The target was the phage gp6-like head-tail connector protein from Acinetobacter.

Target sequence: MSDYNITLEKLKQYLSVVHSRDDQFIESLIQVAIEDVQNCIDRRFDDPTTWGNIALVDPSNNIPAPLEAAVKMVVDDLYHNRSTQFDKSLFDNKTFTRLFSPYRKMGV

Starting minibinder sequence: SEIIEAFRDFIERKAPPGSPEAQRLRRHARILFDLMRDNPEYRDVDKRMLGAVIEEYFPDDPELIELKKRIQ

Here is the predicted structure of the unmutated complex.
Amino acid sequence: MSDYNITLEKLKQYLSVVHSRDDQFIESLIQVAIEDVQNCIDRRFDDPTTWGNIALVDPSNNIPAPLEAAVKMVVDDLYHNRSTQFDKSLFDNKTFTRLFSPYRKMGV
Amino acid sequence: SEIIEAFRDFIERKAPPGSPEAQRLRRHARILFDLMRDNPEYRDVDKRMLGAVIEEYFPDDPELIELKKRIQ
């Protein structure tokens, strides 16, 4: 079982991957992406003392859907072509910032 | 909604199939389309994000600028 119901099968759908050759690699990228999103919001999904007034993880172990979408985008960029991202940081693009910015630990 | 379909149409007309950048745009746009479909409470936020995804590939495109005005 992957963290926060972000499963390998769910990711492979968006990565357009139908084979199993990269399954362990994709699993590792999911963990990296979760860590990256946590760093962007300066909050930990596994530490409620970091949540402020936001319920980051619900009783069913789900994170907010925009943060899950951010995880999916990070995994996609890490999987498909890291070399084309050298001119732009994954975490500097406006789309990624807009997904996580409502959950950022600032002024709460 | 009409603006979401306009963004989808913009992608189909402006992003040639087959380029790695166009494929990335389509994959990321699909993530946002599914977010909006499955989570109605995020629809307004997702329109802005869809515009931002597309703008990454077409900065300063006059048609995109007009489409983004329709969000707000």

All structures and binding outcomes described here were predicted by computation, and none was measured.

The first design carried Q23->E, at a binder helix 2 residue with no lasting contact with the target. It was predicted to roughly match the parent sequence, at this stage the starting minibinder, and was not kept. E23 also stayed clear of the target, and the added charge had no evident effect in this background.

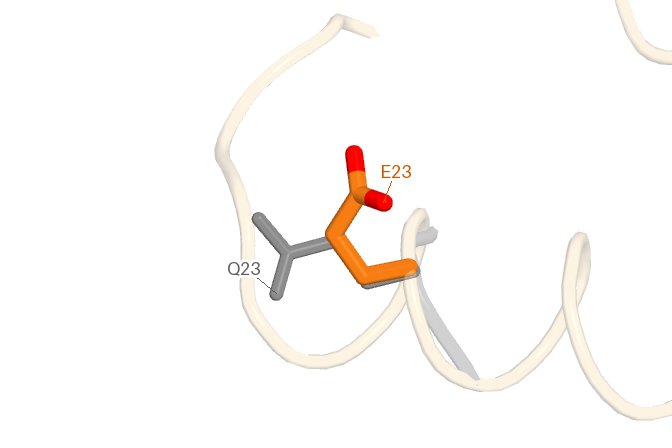
Q23->E, with no target residue near enough to draw; close-ups show the old side chain in gray, the new one in orange and target residues in blue. Dashes in these pictures mark polar contacts in a single prediction; some don't hold up in repeat predictions, and the text doesn't count them.

R27->Y replaced a helix 2 arginine that lay against target L15, D76 and H80 and formed a salt bridge with D76. Computationally, this design bound far less favorably than the parent sequence. No reliable binding arrangement emerged. Tyrosine cannot supply a positive charge to target D76, which suggested that the ion pair helped anchor the helix.

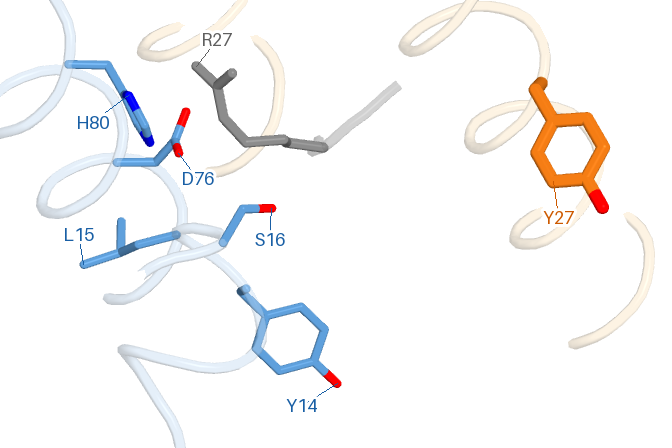
R27->Y laid onto the earlier design's pose, with target Y14, L15, S16, D76 and H80.

R24->Q/E55->R changed a helix 2 arginine paired with target D77 and a helix 3 glutamate with no regular target partner. The binder was expected to bind less tightly with these changes. Q24 only grazed target D76 and D77, and R55 found no partner. The lost salt bridge was the likelier cause, although neither change was tested alone.

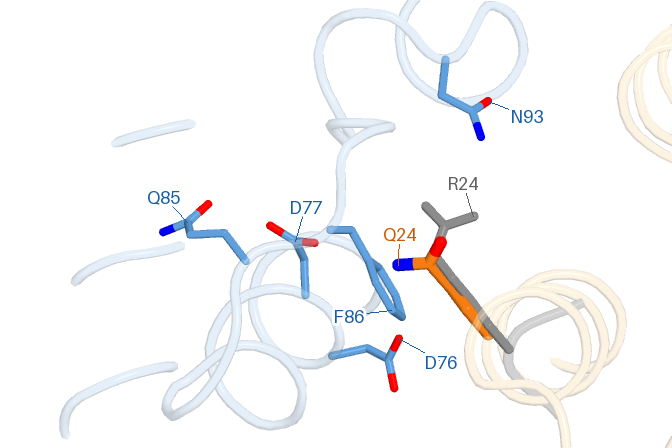
R24->Q with target D76, D77, Q85, F86 and N93.

L35->E/Y42->L altered a helix 2 leucine and a tyrosine in the following loop, both resting on target A65 and P66. The pair was predicted to impair binding severely, and the complex could not be modelled with confidence. A carboxylate beside this nonpolar patch, the loss of the aromatic ring, or both could have been responsible.

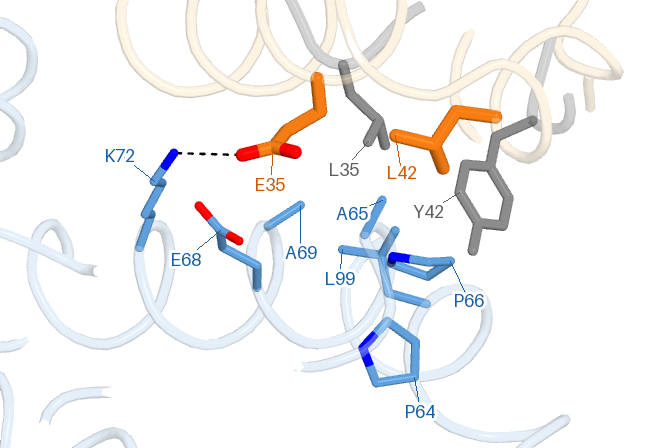
L35->E/Y42->L with target P64, A65, P66, E68, A69, K72 and L99.

M49->L changed a helix 3 methionine in contact with target R98 and L99. The predicted association was on par with that of the parent sequence, which was retained. L49 touched target R98 but not L99, and binder Y42 lost contact with target A65. A similarly sized aliphatic side chain was apparently tolerated despite these losses.

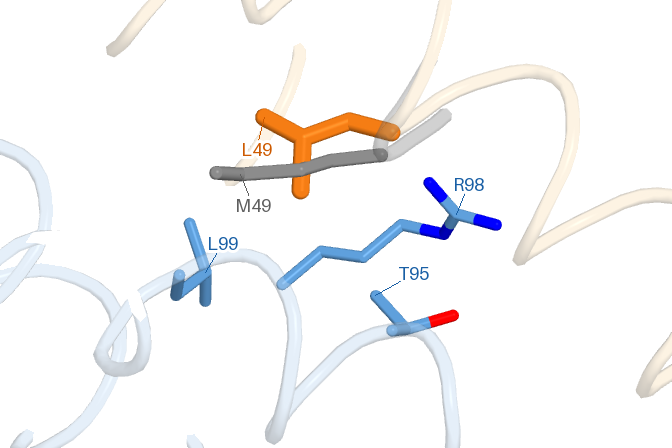
M49->L with target T95, R98 and L99.

E56->D shortened a helix 3 residue that lightly touched target K88, N93 and T95. In the predictions, this design outperformed the parent sequence, and it became the new parent. D56 made only a glancing contact with target F91, and binder Y42 again lost target A65. These contacts did not explain the gain.

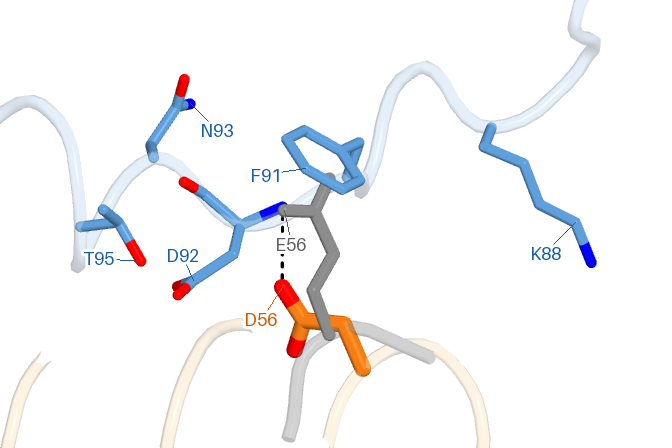
E56->D with target K88, F91, D92, N93 and T95.

R30->Y replaced a helix 2 arginine that lay along target Q13 and Y14 and hydrogen-bonded to the Q13 backbone. The computed binding compared unfavorably with that of the parent sequence. Y30 merely brushed target Y14, although the backbone of binder V53 gained a hydrogen bond to target T95. The rigid ring probably could not reproduce the reach and hydrogen bonding of arginine.

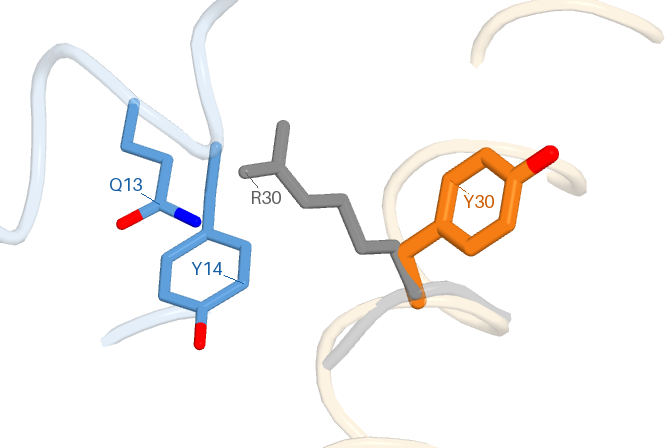
R30->Y with target Q13 and Y14.

R48->Q/V53->L changed two helix 3 residues, an arginine close to the like-charged target R98 and a valine against target T95. With both changes, the binder was expected to bind more tightly, and they were carried forward. Q48 hydrogen-bonded to target R98, L53 kept the contact with target T95, and the backbones of binder M49 and L53 formed hydrogen bonds to that threonine. Relief of charge repulsion was a plausible reason, but the larger side chain at 53 may also have contributed.

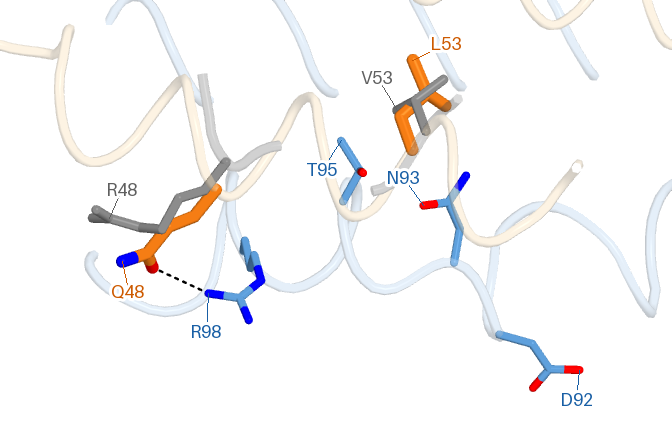
R48->Q/V53->L with target D92, N93, T95 and R98.

The next design carried D34->E/N39->V/M49->F. Binder D34 in helix 2 leaned on and hydrogen-bonded to target Y14, and N39 in the loop skimmed target A65. Binder M49 touched target R98 and L99, with a backbone hydrogen bond to T95. The combination was predicted to weaken binding greatly. E34 preserved the aspartate's interactions, V39 settled against target A65, and F49 kept the side-chain contacts but lost the hydrogen bond. Binder A52 gained contact with target K94 and T95, and binder E55 paired with K94, while binder R27 left target L15. The bulky phenylalanine may have shifted helix 3, but the contacts did not account for so large a loss.

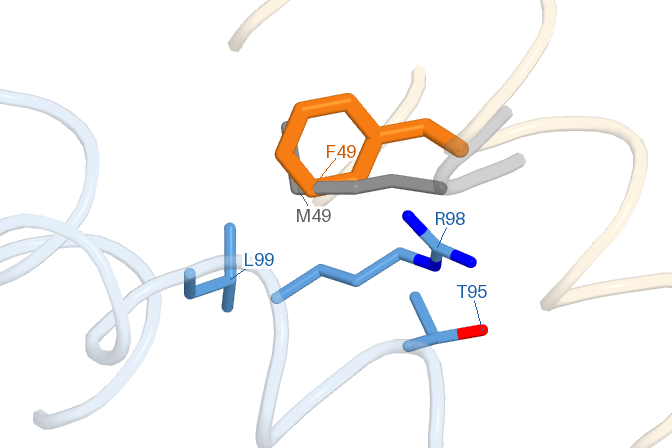
M49->F with target T95, R98 and L99.

R24->H/I31->L/Q48->L altered the binder's salt bridge to target D77, its hydrogen bond to target R98, and a helix 2 isoleucine nestled among target Y14, A69, K72 and M73. The modelled association was strongly disfavored relative to the parent sequence. L31 kept the same neighbors, but H24 and L48 retained only faint contacts. Binder R27, R30 and L32 also lost packing against target L15, Y14 and M73, respectively. The missing polar interactions, a poorer fit at 31, or both may have loosened the interface.

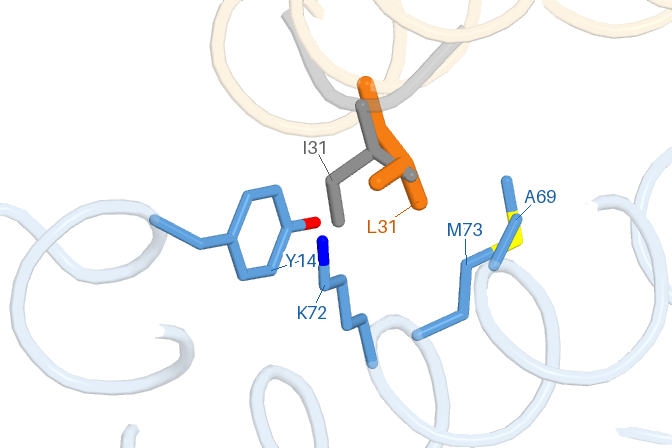
I31->L with target Y14, A69, K72 and M73.

L35->Q placed an amide where the helix 2 leucine met target A65 and P66. The design was predicted to be a better binder than the parent sequence and replaced it. Q35 stayed against target A65 and hydrogen-bonded to its backbone. Binder Y42 regained target A65 and binder A52 met target T95, while binder L32 and L53 lost packing with T95 and binder M49 with target R98. Glutamine probably suited the site because it could both cover the alanine and donate a hydrogen bond, which neither leucine nor the earlier glutamate could do.

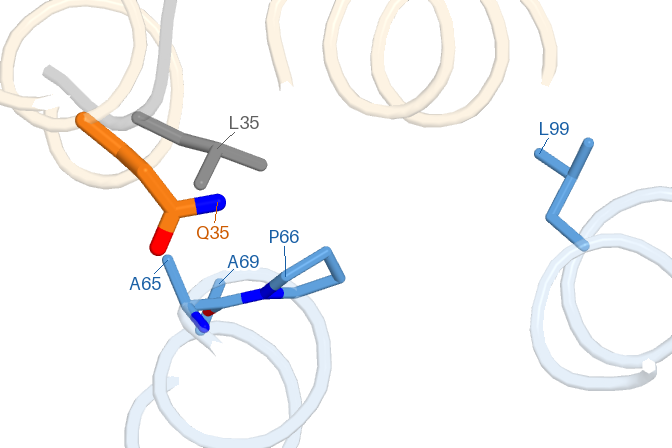
L35->Q with target A65, P66, A69 and L99.

Y42->W enlarged the loop residue that covered target A65 and P66. Computationally, it bound much less favorably than the parent sequence. W42 kept both contacts and reached target L99, but the binder shifted on the target. Binder H28, Q35 and M49 gained interactions with target D77, A69 and R98, respectively, while binder R27 lost target L15. The indole was probably too large for the original arrangement, and the added contacts did not compensate.

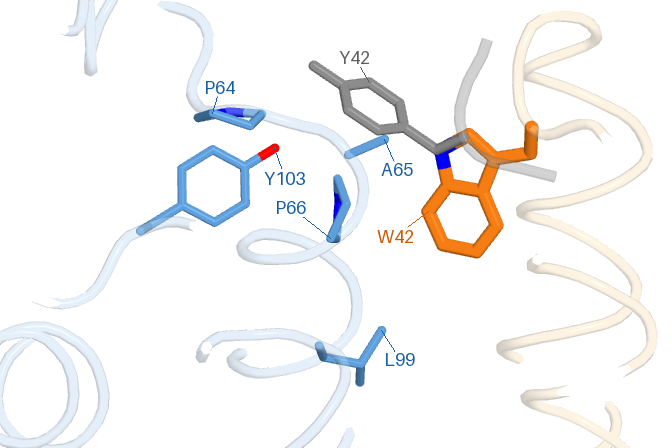
Y42->W with target P64, A65, P66, L99 and Y103.

Q23->E was then applied to the current parent sequence, in which this helix 2 glutamine still had no persistent target contact. This time the binder was expected to bind far less tightly. E23 remained away from the target, but binder E21 now lay near the like-charged target D87, and binder H28 gained a hydrogen bond to target D77. Extra negative charge near an acidic surface may have mattered more in this background, although the contacts gave little explanation for the size of the effect.

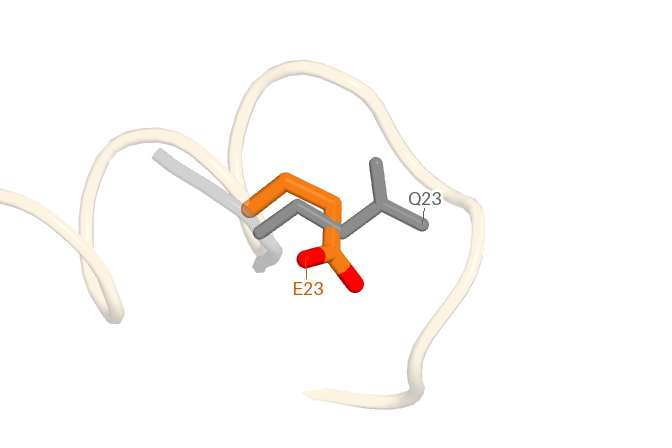
Q23->E, with no target residue close enough to be shown.

Y42->H put a smaller, more polar ring at the loop position over target A65 and P66. The change was predicted to impair binding markedly. H42 no longer held on to the target. Binder R27 and R30 lost hydrogen bonds to target H80 and the Q13 backbone, and binder A52 left target T95, although binder D56 gained packing with target N93. Together with the tryptophan result, this suggested that tyrosine had about the size and polarity that the patch required.

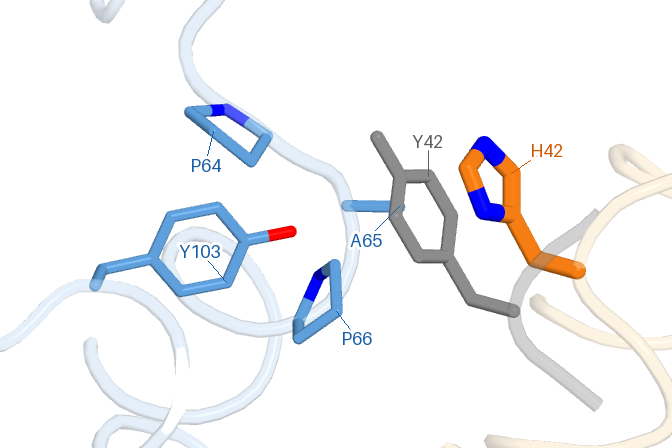
Y42->H with target P64, A65, P66 and Y103.

D34->K/D46->L/D56->E changed three binder aspartates. D34 in helix 2 contacted and hydrogen-bonded to target Y14. In helix 3, D46 had no stable partner and D56 hydrogen-bonded to target N93. The predicted association was favored over that of the parent sequence, and all three changes were carried forward, restoring the original glutamate at 56.

K34 lay against target Y14, bonded to it through its own backbone, and formed hydrogen bonds to target S16 and the Q13 backbone. L46 brushed target A65, P66 and A69, and E56 kept the N93 bond while adding a salt bridge to target K88. Binder R24 gained a hydrogen bond to the target K88 backbone, and binder H28 to target D77 and the M73 backbone. Binder R30 lost its Q13 bond and Y14 contact on the target, and binder R27 left target L15. The longer reach of K34 and E56 and a lower negative charge could all have helped, but their contributions were not separated.

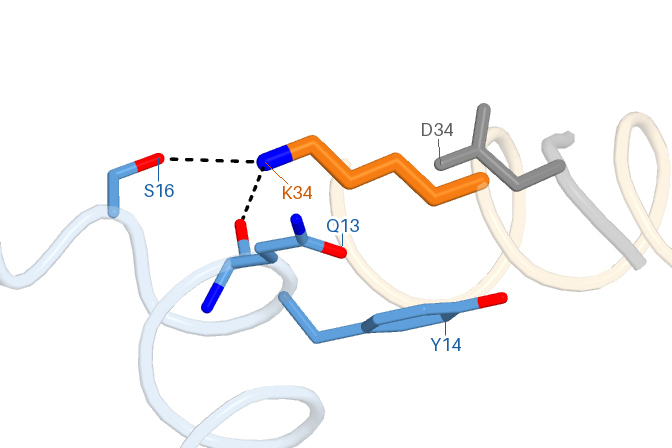
D34->K with target Q13, Y14 and S16.

A52->G removed a helix 3 methyl group that touched target T95 and F96, at a residue whose backbone hydrogen-bonded to target N93. The design was predicted to match the parent sequence and was not adopted. G52 lost the packing but kept the hydrogen bond, suggesting that the methyl group contributed little.

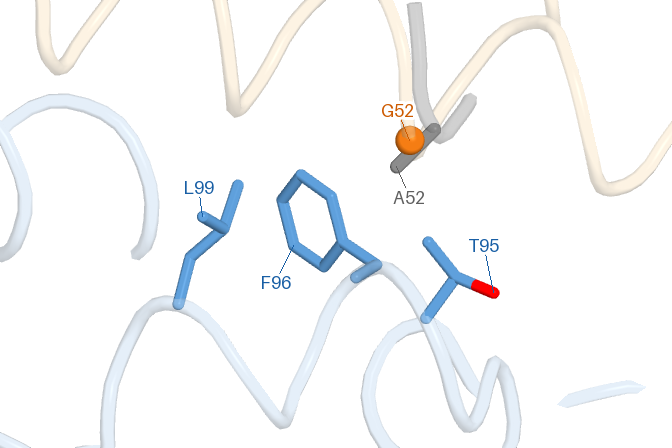
A52->G with target T95, F96 and L99.

K68->T changed a helix 4 lysine in marginal contact with target T95. Its computed binding was comparable to that of the parent sequence, which stayed in place. T68 did not engage the target, so the lysine's peripheral contact appeared dispensable.

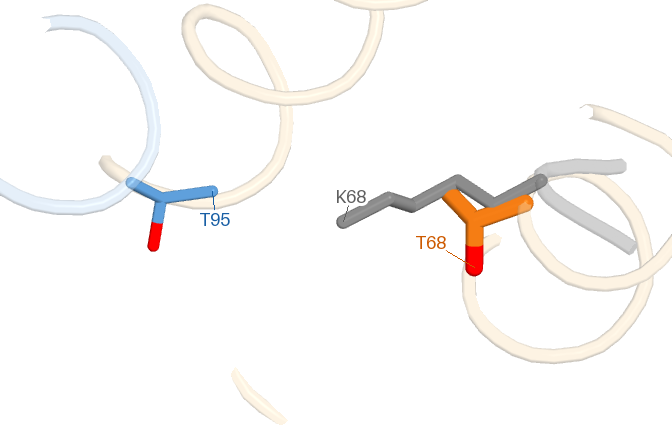
K68->T with target T95.

E21->N/R24->Y/Q35->A altered three helix 2 residues. Binder E21 grazed target F86, while binder R24 lay against F86, paired with target D77 and hydrogen-bonded to the target K88 backbone. Binder Q35 by now touched target Y14 and A69 and hydrogen-bonded to target Y14, K72 and the A65 backbone. With these changes, much weaker binding was expected. N21 only skimmed target Q85, Y24 turned to target H80, and A35 lost touch with the target. Binder K34 also lost its bonds to target Q13 and Y14, and binder I31 traded target D76 for A69, while binder L46 gained target P66. Removing the polar networks at both 24 and 35 probably outweighed the new contacts.

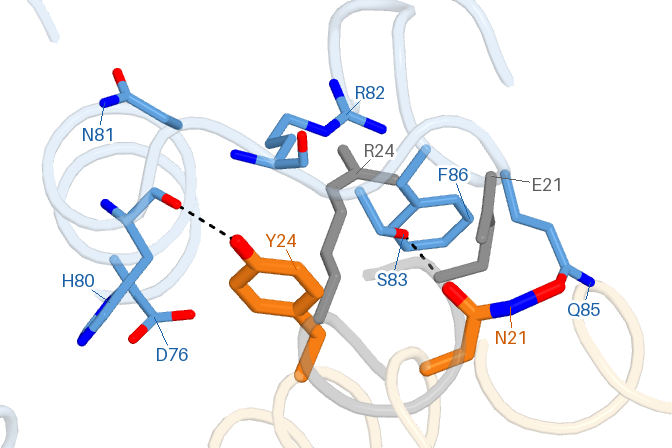
E21->N/R24->Y with target D76, H80, N81, R82, S83, Q85 and F86.

R24->A/K34->Y replaced the helix 2 arginine that engaged target D77, F86 and K88 and the lysine that engaged target Q13, Y14 and S16. The pair was predicted to reduce binding sharply. A24 no longer reached the target, and Y34 rested on target Y14 without the lysine's hydrogen bonds. Binder H28 lost its bond to the target M73 backbone, and binder Q35 gave up target Y14 while gaining packing with A65. Losing either long, basic side chain could have caused the decline.

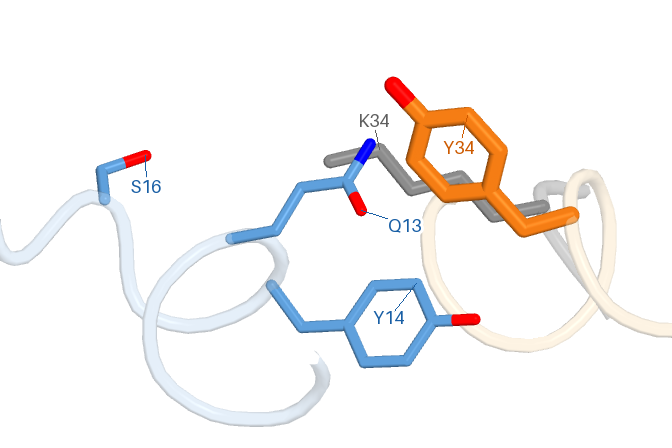
R24->A/K34->Y with target Q13, Y14 and S16.

The best design overall differed from the start by D34->K/L35->Q/D46->L/R48->Q/V53->L. It was predicted to bind far better than the starting minibinder, with a confidently modelled interface.

Final sequence: SEIIEAFRDFIERKAPPGSPEAQRLRRHARILFKQMRDNPEYRDVLKQMLGALIEEYFPDDPELIELKKRIQ

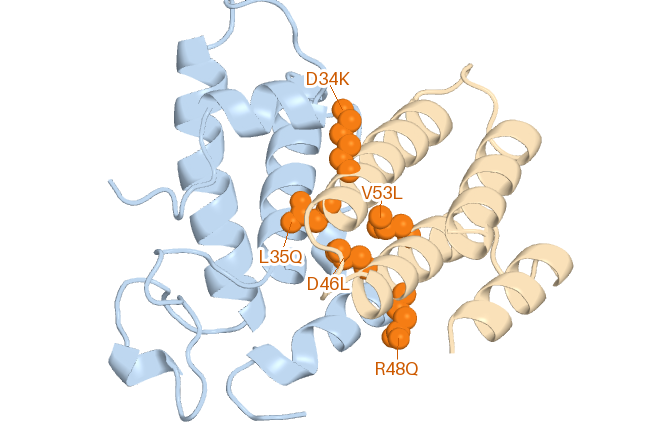
The final complex, with the target in pale blue, the binder in pale orange and side chains that differ from the start as orange spheres.

The predictions favored a binder that met target D76 and D77 with arginines at 27 and 24 and a hydrogen-bonding histidine at 28. Tyrosine at 27 was strongly disfavored. Every design lacking R24 also did worse, although each carried other changes. Further along helix 2, binder I31 and L32 provided nonpolar cover for target M73. Long hydrogen-bond donors suited the region from target Q13 to S16, with arginine preferred to tyrosine at binder 30 and lysine present at 34 in the best design. Glutamine was preferred to leucine at binder 35, where it finally linked target Y14, A65 and K72.

Over target P64 to P66, the models favored tyrosine at binder 42 over either a larger or a smaller ring. In helix 3, the favored design placed flexible aliphatic residues, M49 and L53, against target F96 and its nonpolar neighbors, a neutral glutamine at 48, and an acidic residue at 56 near target K88 and N93. Smaller side chains were tolerated at binder 52 and 68. The predictions argued against removing the helix 2 arginines and, more tentatively, against a positive charge at binder 48 near target R98, an aromatic residue at 49, and added negative charge at 23, whose effect depended on the surrounding sequence.